Antibody variants against a HicB-like antitoxin

The target is a HicB-like antitoxin domain-containing protein from Pseudomonadota: MVNLSQYPFEIRPLDEEEGGGFLITFPDFSECISDGETQEEAIRNGLDALRETIAALESTGHPVPEPNSWPVGWIKR

The starting binder is an antibody Fv, made of VH and VL: VH: EVQLVQSGAEVKKPGASVKVSCKASGYTFTINDMHWVRQAPGQGLEWIGYIKPLNGYATYRRKFQGRVTMTADTSTSTVYMELSSLRSEDTAVYYCARLSLNQSALDYWGQGTLVTVSS VL: DVQVTQSPSSLSASVGDRVTITCRSSQSIPKSNRYNTLSWYLHKPGKAPQLLIYETSNRASGVPDRFSGSGSGTDFTLTISSLQPEDFATYYCQQSRIRLSTFGQGTKVEIK

Folding the sequences together gives this model.
């Protein structure tokens, strides 16, 4: 039921020592991150990780973090 | 209980390919990256790369790029690693290992698969 | 590329001894960066490797408190405060970056 598009994410490039490519993180989740060779791959992998993290939380009876109710301002900046 | 069960030992000739399987159970297969690590006789552990099981996205150490292919089958919760153009120095025990999301470390390992490359 | 060097490559010890193993990374690992971490593993012949320490100093589940990890920057240590018979094994450190990982060469701990 949760709309994945309501969760903000952050993307940063990774340097050579980190293996290159891009990191994606979801601030509302403590352990939801992913990566990719390109921004598009990182976003795609990130959304897959987000979907699976939410499904695992739901299946184990843990609360799913709500999208940042403050992020209307956060996202707009 | 998390378990990773690998396919049995293989004997190959130089130039051949090998495909090792790793069947996961006891957790949600699609959430955790699966890593592959090998150990040649008398040597230490060597990281090969990882795969994201949900969509098959994989990343390999440069040394193995072009010779290794990792795939996943979500219907059987199984990851595969195929190594081609085998050489004698590829003789090793190959391990699959699960990346823990909250520890950022390899918390569960398969039993290992011995691959022997000899002429 | 990141290089990770362990020392010593081997050591002999008796039950009850304090053992210290070092791991040196060619690249600094910031303490506050959870995406770039250092971990330690125990490996016995014929067995799968076993996670001992994650994120420099946290013991994995079921790991006895005689195992401790410490360090920062480029220098890290694994300490076994009182060696037990089951601790004779090879120990590996691993530096994990987001898309890249490197193991140390290993340290074999043998019975004297």
């Amino acid at each position: 039921m949760v709309n994945l598009s309501q969760y903000p994410f952050e993307i940063r490039p990774l340097d050579e020592e980190e293996g290159g490519g891009f990191l994606i993180t979801f601030p509302d989740f403590s352990e939801c991150i992913s990566d990719g060779e390109t921004q598009e791959e990182a976003i795609r992998n990130g959304l897959d990780a987000l979907r699976e993290t939410i499904a695992a939380l739901e299946s184990t009876g843990h609360p799913v973090p709500e999208p940042n109710s403050w992020p209307v301002g956060w996202i707009k900046r | 209980e998390v378990q990773l069960v690998q396919s049995g030992a293989e004997v190959k000739k130089p130039g051949a390919s090998v495909k090792v399987s790793c069947k996961a159970s006891g957790y949600t297969f699609t959430i955790n990256d699966m890593h592959w690590v090998r150990q040649a006789p008398g040597q230490g552990l060597e990281w090969i790369g990882y795969i994201k099981p949900l969509n098959g996205y994989a990343t390999y150490r440069r040394k193995f790029q072009g010779r290794v292919t990792m795939t996943a089958d979500t219907s059987t919760s199984t990851v595969y690693m195929e190594l081609s153009s085998l050489r004698s120095e590829d003789t090793a025990v190959y391990y699959c290992a699960r990346l823990s999301l909250n520890q950022s470390a390899l918390d569960y390992w398969g039993q290992g698969t011995l691959v022997t490359v000899s002429s | 590329d990141v290089q990770v060097t362990q020392s010593p490559s081997s050591l002999s010890a008796s039950v009850g001894d304090r053992v210290t193993i070092t791991c040196r990374s060619s690249q600094s690992i910031p303490k506050s960066n959870r995406y770039n971490t250092l971990s330690w593993y125990l490996h016995k012949p014929g067995k799968a490797p076993q996670l001992l320490i994650y994120e420099t100093s946290n013991r994995a589940s079921g790991v006895p408190d005689r195992f401790s990890g410490s360090g920062s920057g480029t220098d890290f240590t694994l300490t076994i405060s009182s060696l037990q018979p089951e601790d004779f094994a090879t120990y590996y450190c691993q530096q994990s970056r987001i898309r890249l990982s490197t193991f140390g060469q290993g340290t074999k701990v043998e019975i004297k």

The site is rich in acidic residues. CDR-H2 meets the target strand carrying Ser34 and Asp35 and, with CDR-H1, the helix carrying Asn45, Asp48 and Glu52. CDR-H3 lies by target Glu31, while VL covers the stretch around Glu17 and Glu18 and also reaches Asp35. Binder residues are marked VH or VL and numbered sequentially along each chain. All structures and outcomes here are computed, and none of these antibodies has been made or measured.

Trial 1. The starting design is the first baseline. Its VH Lys52, in CDR-H2, forms a salt bridge with target Asp35, hydrogen bonds to Ser34 and rests against Asn45. What follows from changing lysine 52 to phenylalanine?

Result: A predicted loss, so the baseline stays. The variant cannot be placed reliably on the target. The likely cause is that an uncharged ring can replace neither the salt bridge nor the hydrogen bond.

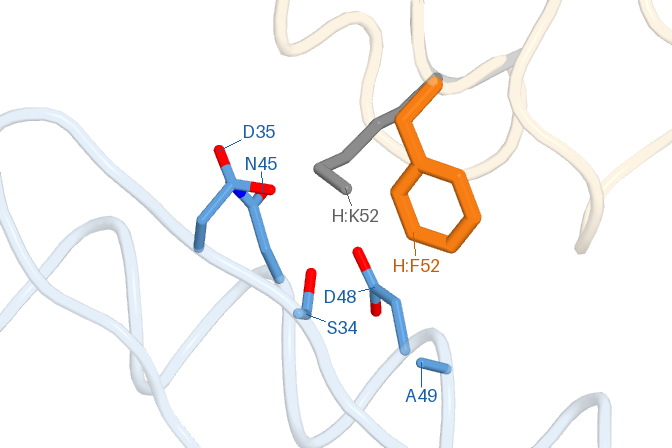
VH lysine 52 (gray) to phenylalanine (orange), overlaid on the earlier pose, with target Ser34, Asp35 and Asn45 (blue). Dashes in these pictures mark polar contacts in a single prediction; some don't hold up in repeat predictions, and the text doesn't count them.

Trial 2. VL Arg99, in CDR-L3, forms salt bridges with target Asp35 and Glu37, touches Leu14 and hydrogen bonds to the backbone of Glu18, Gly19 and Gly20. How does arginine 99 to lysine fare?

Result: The prediction is a loss, and arginine stays. No dependable pose emerges. Lysine keeps the charge, but its single amino group probably cannot serve as many partners as arginine's broad guanidinium group.

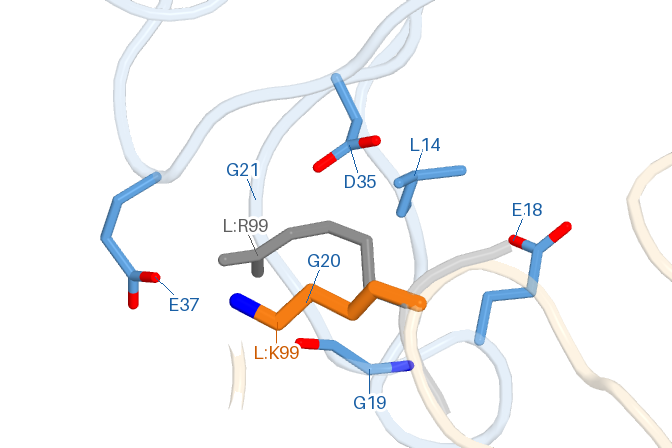
VL arginine 99 to lysine, overlaid on the earlier pose, with target Gly19, Gly20, Asp35 and Glu37.

Trial 3. VL Arg97, in CDR-L3, lies against target Glu18. What is the effect of arginine 97 to serine?

Result: A predicted gain, and this variant becomes the baseline. Serine touches Glu18 too, so the contacts do not explain the difference. The arginine has no salt bridge to give up, and its bulk may be unhelpful here.

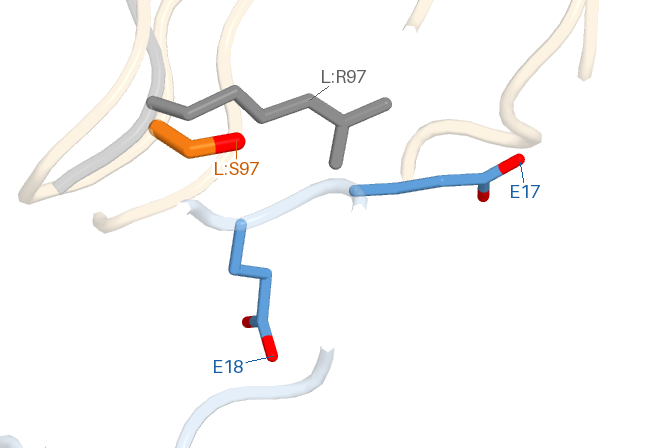
VL arginine 97 to serine, beside target Glu17 and Glu18.

Trial 4. VH Asn55, in CDR-H2, hydrogen bonds to target Asn45 and Asp48, while VL Arg99 pairs with Asp35 and Glu37. What happens with VH asparagine 55 to proline plus VL arginine 99 to serine?

Result: The pair brings a large predicted loss and is dropped. The binding geometry is uncertain. Proline cannot donate hydrogen bonds and serine cannot form salt bridges, so either or both could be responsible.

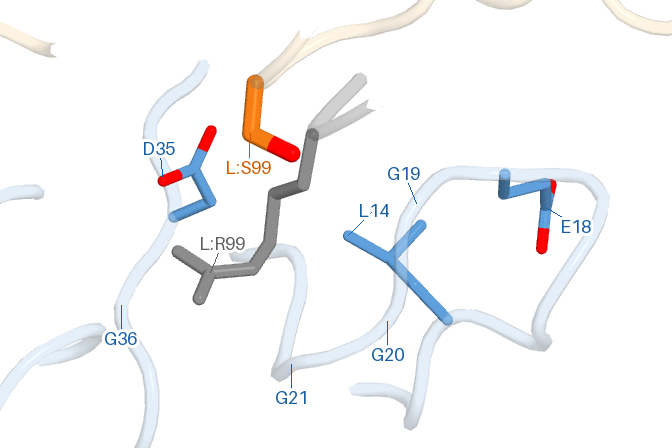
VL arginine 99 to serine, with target Leu14, Glu18, Gly19 and Asp35.

Trial 5. VH Leu101 and Asn102, in CDR-H3, both touch target Glu31. What comes of leucine 101 to phenylalanine together with asparagine 102 to serine?

Result: Predicted binding is about the same, and neither is kept. The ring meets target Ile33 and the serine hydrogen bonds to Glu31, but VL Ile98 leaves target Leu14 and VL Arg99 loses its backbone bond to Glu18. These effects may cancel.

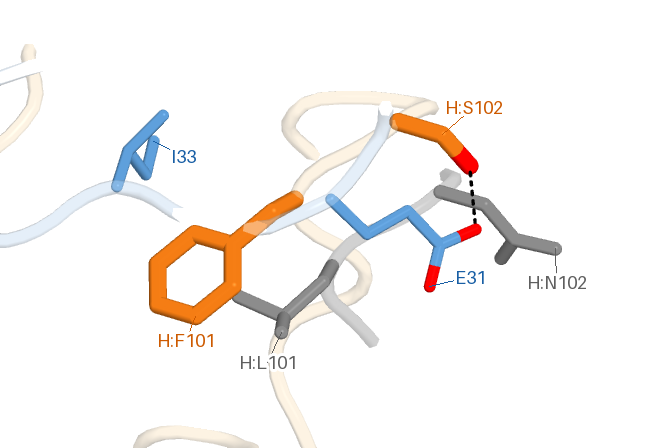
VH leucine 101 to phenylalanine and asparagine 102 to serine, with target Glu31 and Ile33.

Trial 6. VH Tyr57, in CDR-H2, sits on target Gly36 and hydrogen bonds to Glu41 and the Glu37 backbone; VH Leu101 touches Glu31. How do tyrosine 57 to phenylalanine and leucine 101 to tyrosine fare together?

Result: The prediction hardly moves, and the baseline stands. VH Phe57 touches Glu41 without either hydrogen bond, and VH Tyr101 meets Ile33. VL Ser97 gains a bond to the Glu18 backbone, while VL Ile98 leaves Leu14. The lost hydroxyl may be dispensable, or the new contacts may compensate.

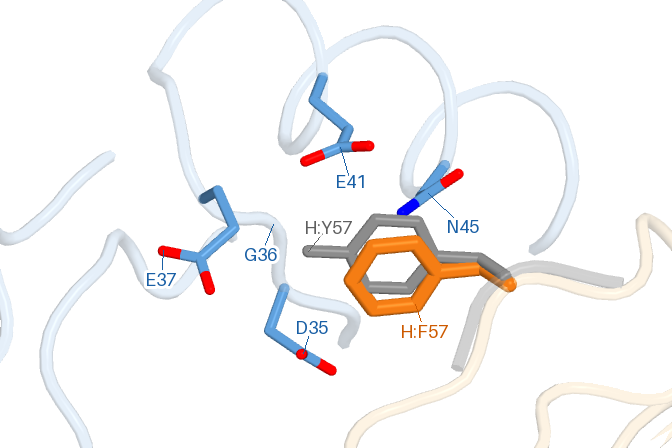
VH tyrosine 57 to phenylalanine, with target Gly36, Glu37 and Glu41.

Trial 7. VH Leu54, in CDR-H2, rests against Asp48 and Glu52 on the target helix. What does leucine 54 to valine do?

Result: A large predicted gain makes this the new baseline. Valine touches the same residues, and VH Tyr57 now reaches target Asn45. The shorter side chain plausibly lets the loop settle more comfortably against the helix.

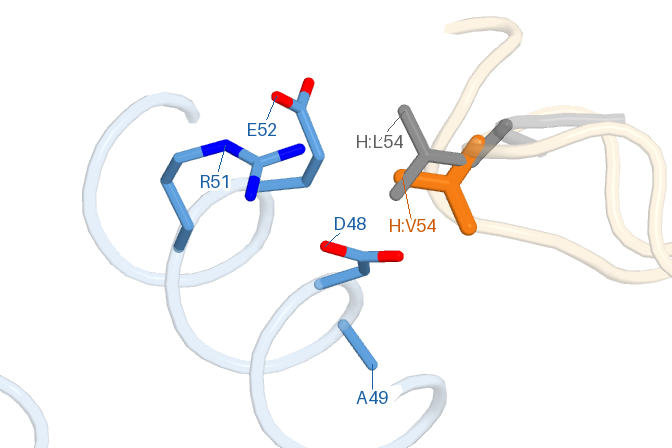
VH leucine 54 to valine, with target Asp48, Ala49, Arg51 and Glu52.

Trial 8. VH Asn55 hydrogen bonds to Asn45 and Asp48 on that same helix. What is the outcome of asparagine 55 to glutamine?

Result: Asparagine stays, as the predicted loss is large. Glutamine bonds to the Asn45 backbone and only touches Asp48. VH Tyr57 loses its Glu41 bond and Asn45 contact, and VH Ile31 leaves Ala56, although VL Ser97 gains a bond to the Glu17 backbone. The extra methylene seems to upset a close fit.

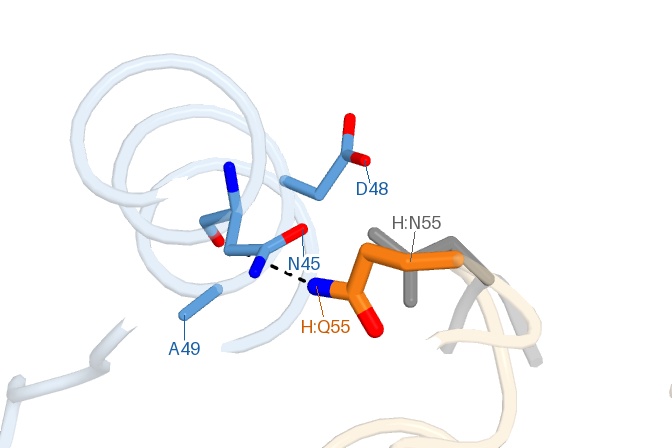
VH asparagine 55 to glutamine, with target Asn45, Asp48 and Ala49.

Trial 9. VL Arg99 still links target Asp35, Glu37 and the backbone of Glu18 and Gly20. With VL Ser97 and VH Val54 now in place, how does arginine 99 to lysine fare?

Result: A large loss is predicted, and the change is rejected. Lysine keeps the Asp35 salt bridge and Leu14 contact but none of the other links. The binder shifts: VH Tyr57 meets Asp35 and VL Ile98 meets Ile33, while VH Thr30 and Ile31 leave target Glu52. Charge alone appears insufficient here.

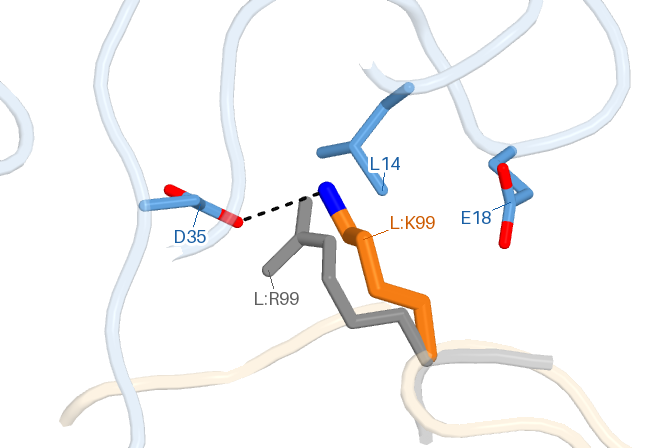
VL arginine 99 to lysine, with the earlier binder overlaid on the new pose near target Leu14, Glu18 and Asp35.

Trial 10. VL Leu100, in CDR-L3, lies against target Gly19. What follows from leucine 100 to proline?

Result: A large predicted loss, so leucine remains. There is no trustworthy pose to inspect, but proline restricts the backbone and may distort the loop that positions VL Arg99.

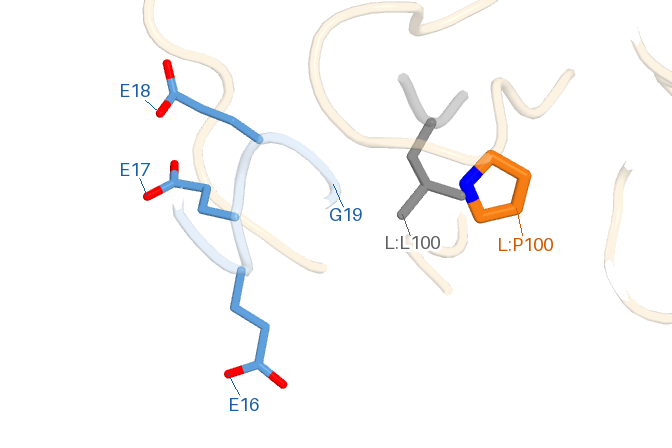
VL leucine 100 to proline, with target Glu17, Glu18 and Gly19.

Trial 11. VH Ile31, in CDR-H1, touches target Glu52 and Ala56, while VL Asn33, in CDR-L1, has no consistent partner. What happens with VH isoleucine 31 to leucine plus VL asparagine 33 to aspartate?

Result: Together they give a predicted gain, and both enter the baseline. Leucine touches only Glu52, and aspartate forms a salt bridge with target Arg12. That charge pair is a plausible cause, but neither change is tried alone.

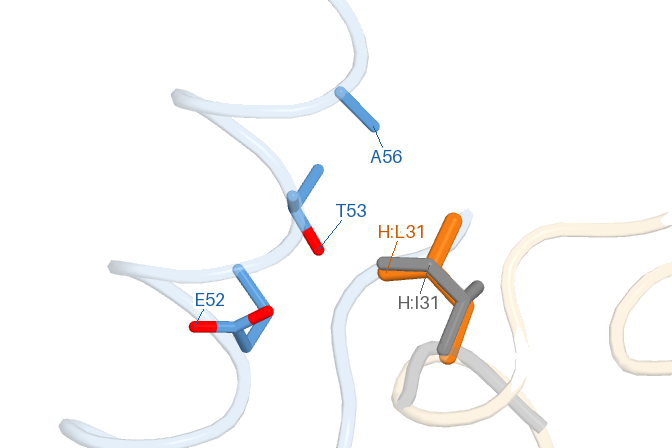
VH isoleucine 31 to leucine, with target Glu52, Thr53 and Ala56.

Trial 12. VH Tyr50, in CDR-H2, hydrogen bonds to target Asp35, which also pairs with VL Arg99. What comes of VH tyrosine 50 to arginine with VL arginine 99 to leucine?

Result: The predicted loss is large, and both are discarded. The binder adopts a different pose, with the new arginine just grazing target Ile33 and the leucine against Leu14, Glu18 and Leu23. Neither engages Asp35, which probably matters, though their separate costs are unknown.

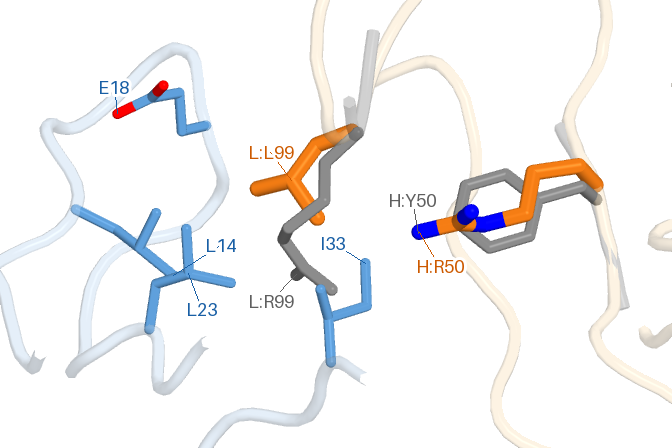
VH tyrosine 50 to arginine and VL arginine 99 to leucine, with the earlier binder overlaid on the new pose near target Leu14, Glu18, Leu23 and Ile33.

Trial 13. VH Lys52 still contacts target Ser34, Asp35 and Asn45. What does lysine 52 to leucine do?

Result: It causes a large predicted loss, leaving the baseline as it is. The antibody sits differently, with leucine against target Glu31. As with phenylalanine, a nonpolar side chain seems unable to stand in for the charged amino group.

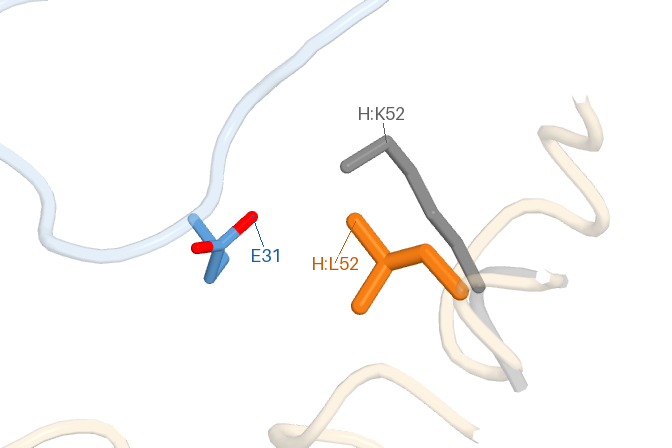
VH lysine 52 to leucine, with the earlier binder overlaid on the new pose near target Glu31.

Trial 14. VH Lys52 bonds to target Ser34 and Asp35, and VL Ser32, in CDR-L1, brushes Arg12. How do VH lysine 52 to serine and VL serine 32 to tyrosine fare together?

Result: A large predicted loss, and neither is kept. VH Ser52 finds no lasting partner, and VL Tyr32 only skims target Arg77. VH Tyr57 trades its bonds to Glu37 and Glu41 for one to Asp35. The missing lysine is the likely cause, given its other replacements, but the new tyrosine may contribute.

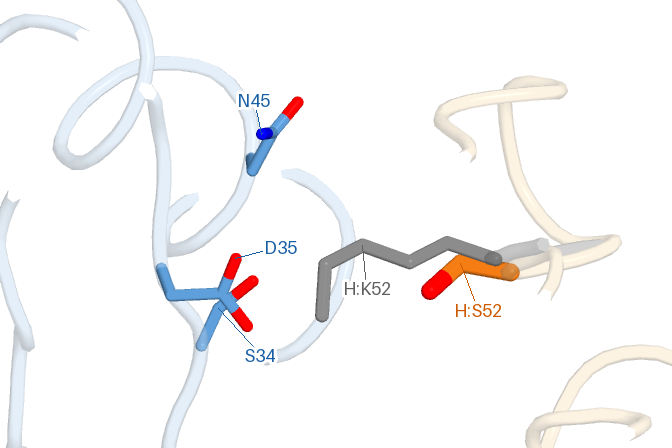
VH lysine 52 to serine, with target Ser34, Asp35 and Asn45.

Trial 15. VH Gln103, in CDR-H3, makes no persistent contact with the target. What is the effect of glutamine 103 to isoleucine?

Result: Predicted binding is essentially unchanged, and glutamine stays. Isoleucine also lacks a regular partner, which probably explains the indifference.

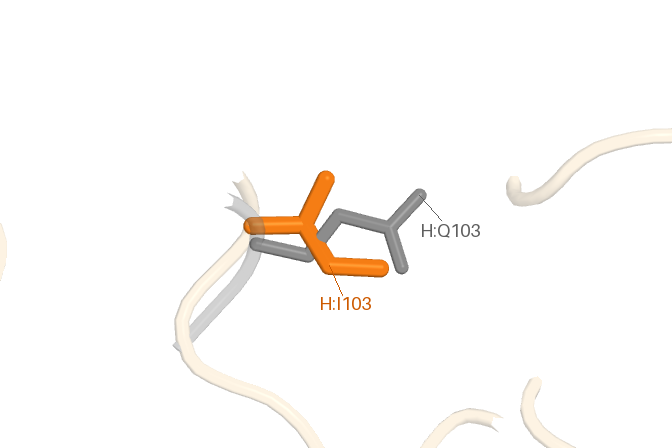
VH glutamine 103 to isoleucine, with no target residue near enough to show.

The best design of the series carries VH isoleucine 31 to leucine, VH leucine 54 to valine, VL asparagine 33 to aspartate and VL arginine 97 to serine. It shows a large predicted gain over the start, with a confidently modelled interface.

Its sequence is: VH: EVQLVQSGAEVKKPGASVKVSCKASGYTFTLNDMHWVRQAPGQGLEWIGYIKPVNGYATYRRKFQGRVTMTADTSTSTVYMELSSLRSEDTAVYYCARLSLNQSALDYWGQGTLVTVSS VL: DVQVTQSPSSLSASVGDRVTITCRSSQSIPKSDRYNTLSWYLHKPGKAPQLLIYETSNRASGVPDRFSGSGSGTDFTLTISSLQPEDFATYYCQQSSIRLSTFGQGTKVEIK

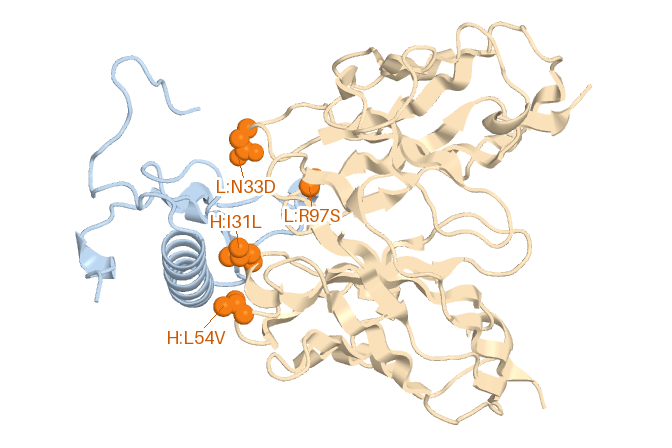
The final complex, with the target pale blue, the binder pale orange and side chains that differ from the start as orange spheres.

The predictions favor a binder that surrounds target Asp35 with positive charge and hydrogen bond donors. That means lysine at VH 52 and arginine specifically at VL 99, where it also reaches Glu37 and the Gly20 backbone. VH Tyr50 joins them, though it is never changed alone. Against the target helix, compact side chains are favored: valine over leucine at VH 54, and asparagine over glutamine at VH 55.

Toward the edges, the predictions prefer serine to arginine at VL 97, so an acidic target does not reward positive charge everywhere. Aspartate at VL 33, facing target Arg12, is favored in combination with leucine at VH 31, while the changes tried in CDR-H3 make little net difference. The changes to avoid, on these predictions, are removing the charge at VH 52, replacing VL Arg99 even with lysine, lengthening VH Asn55 and putting proline at VL 100.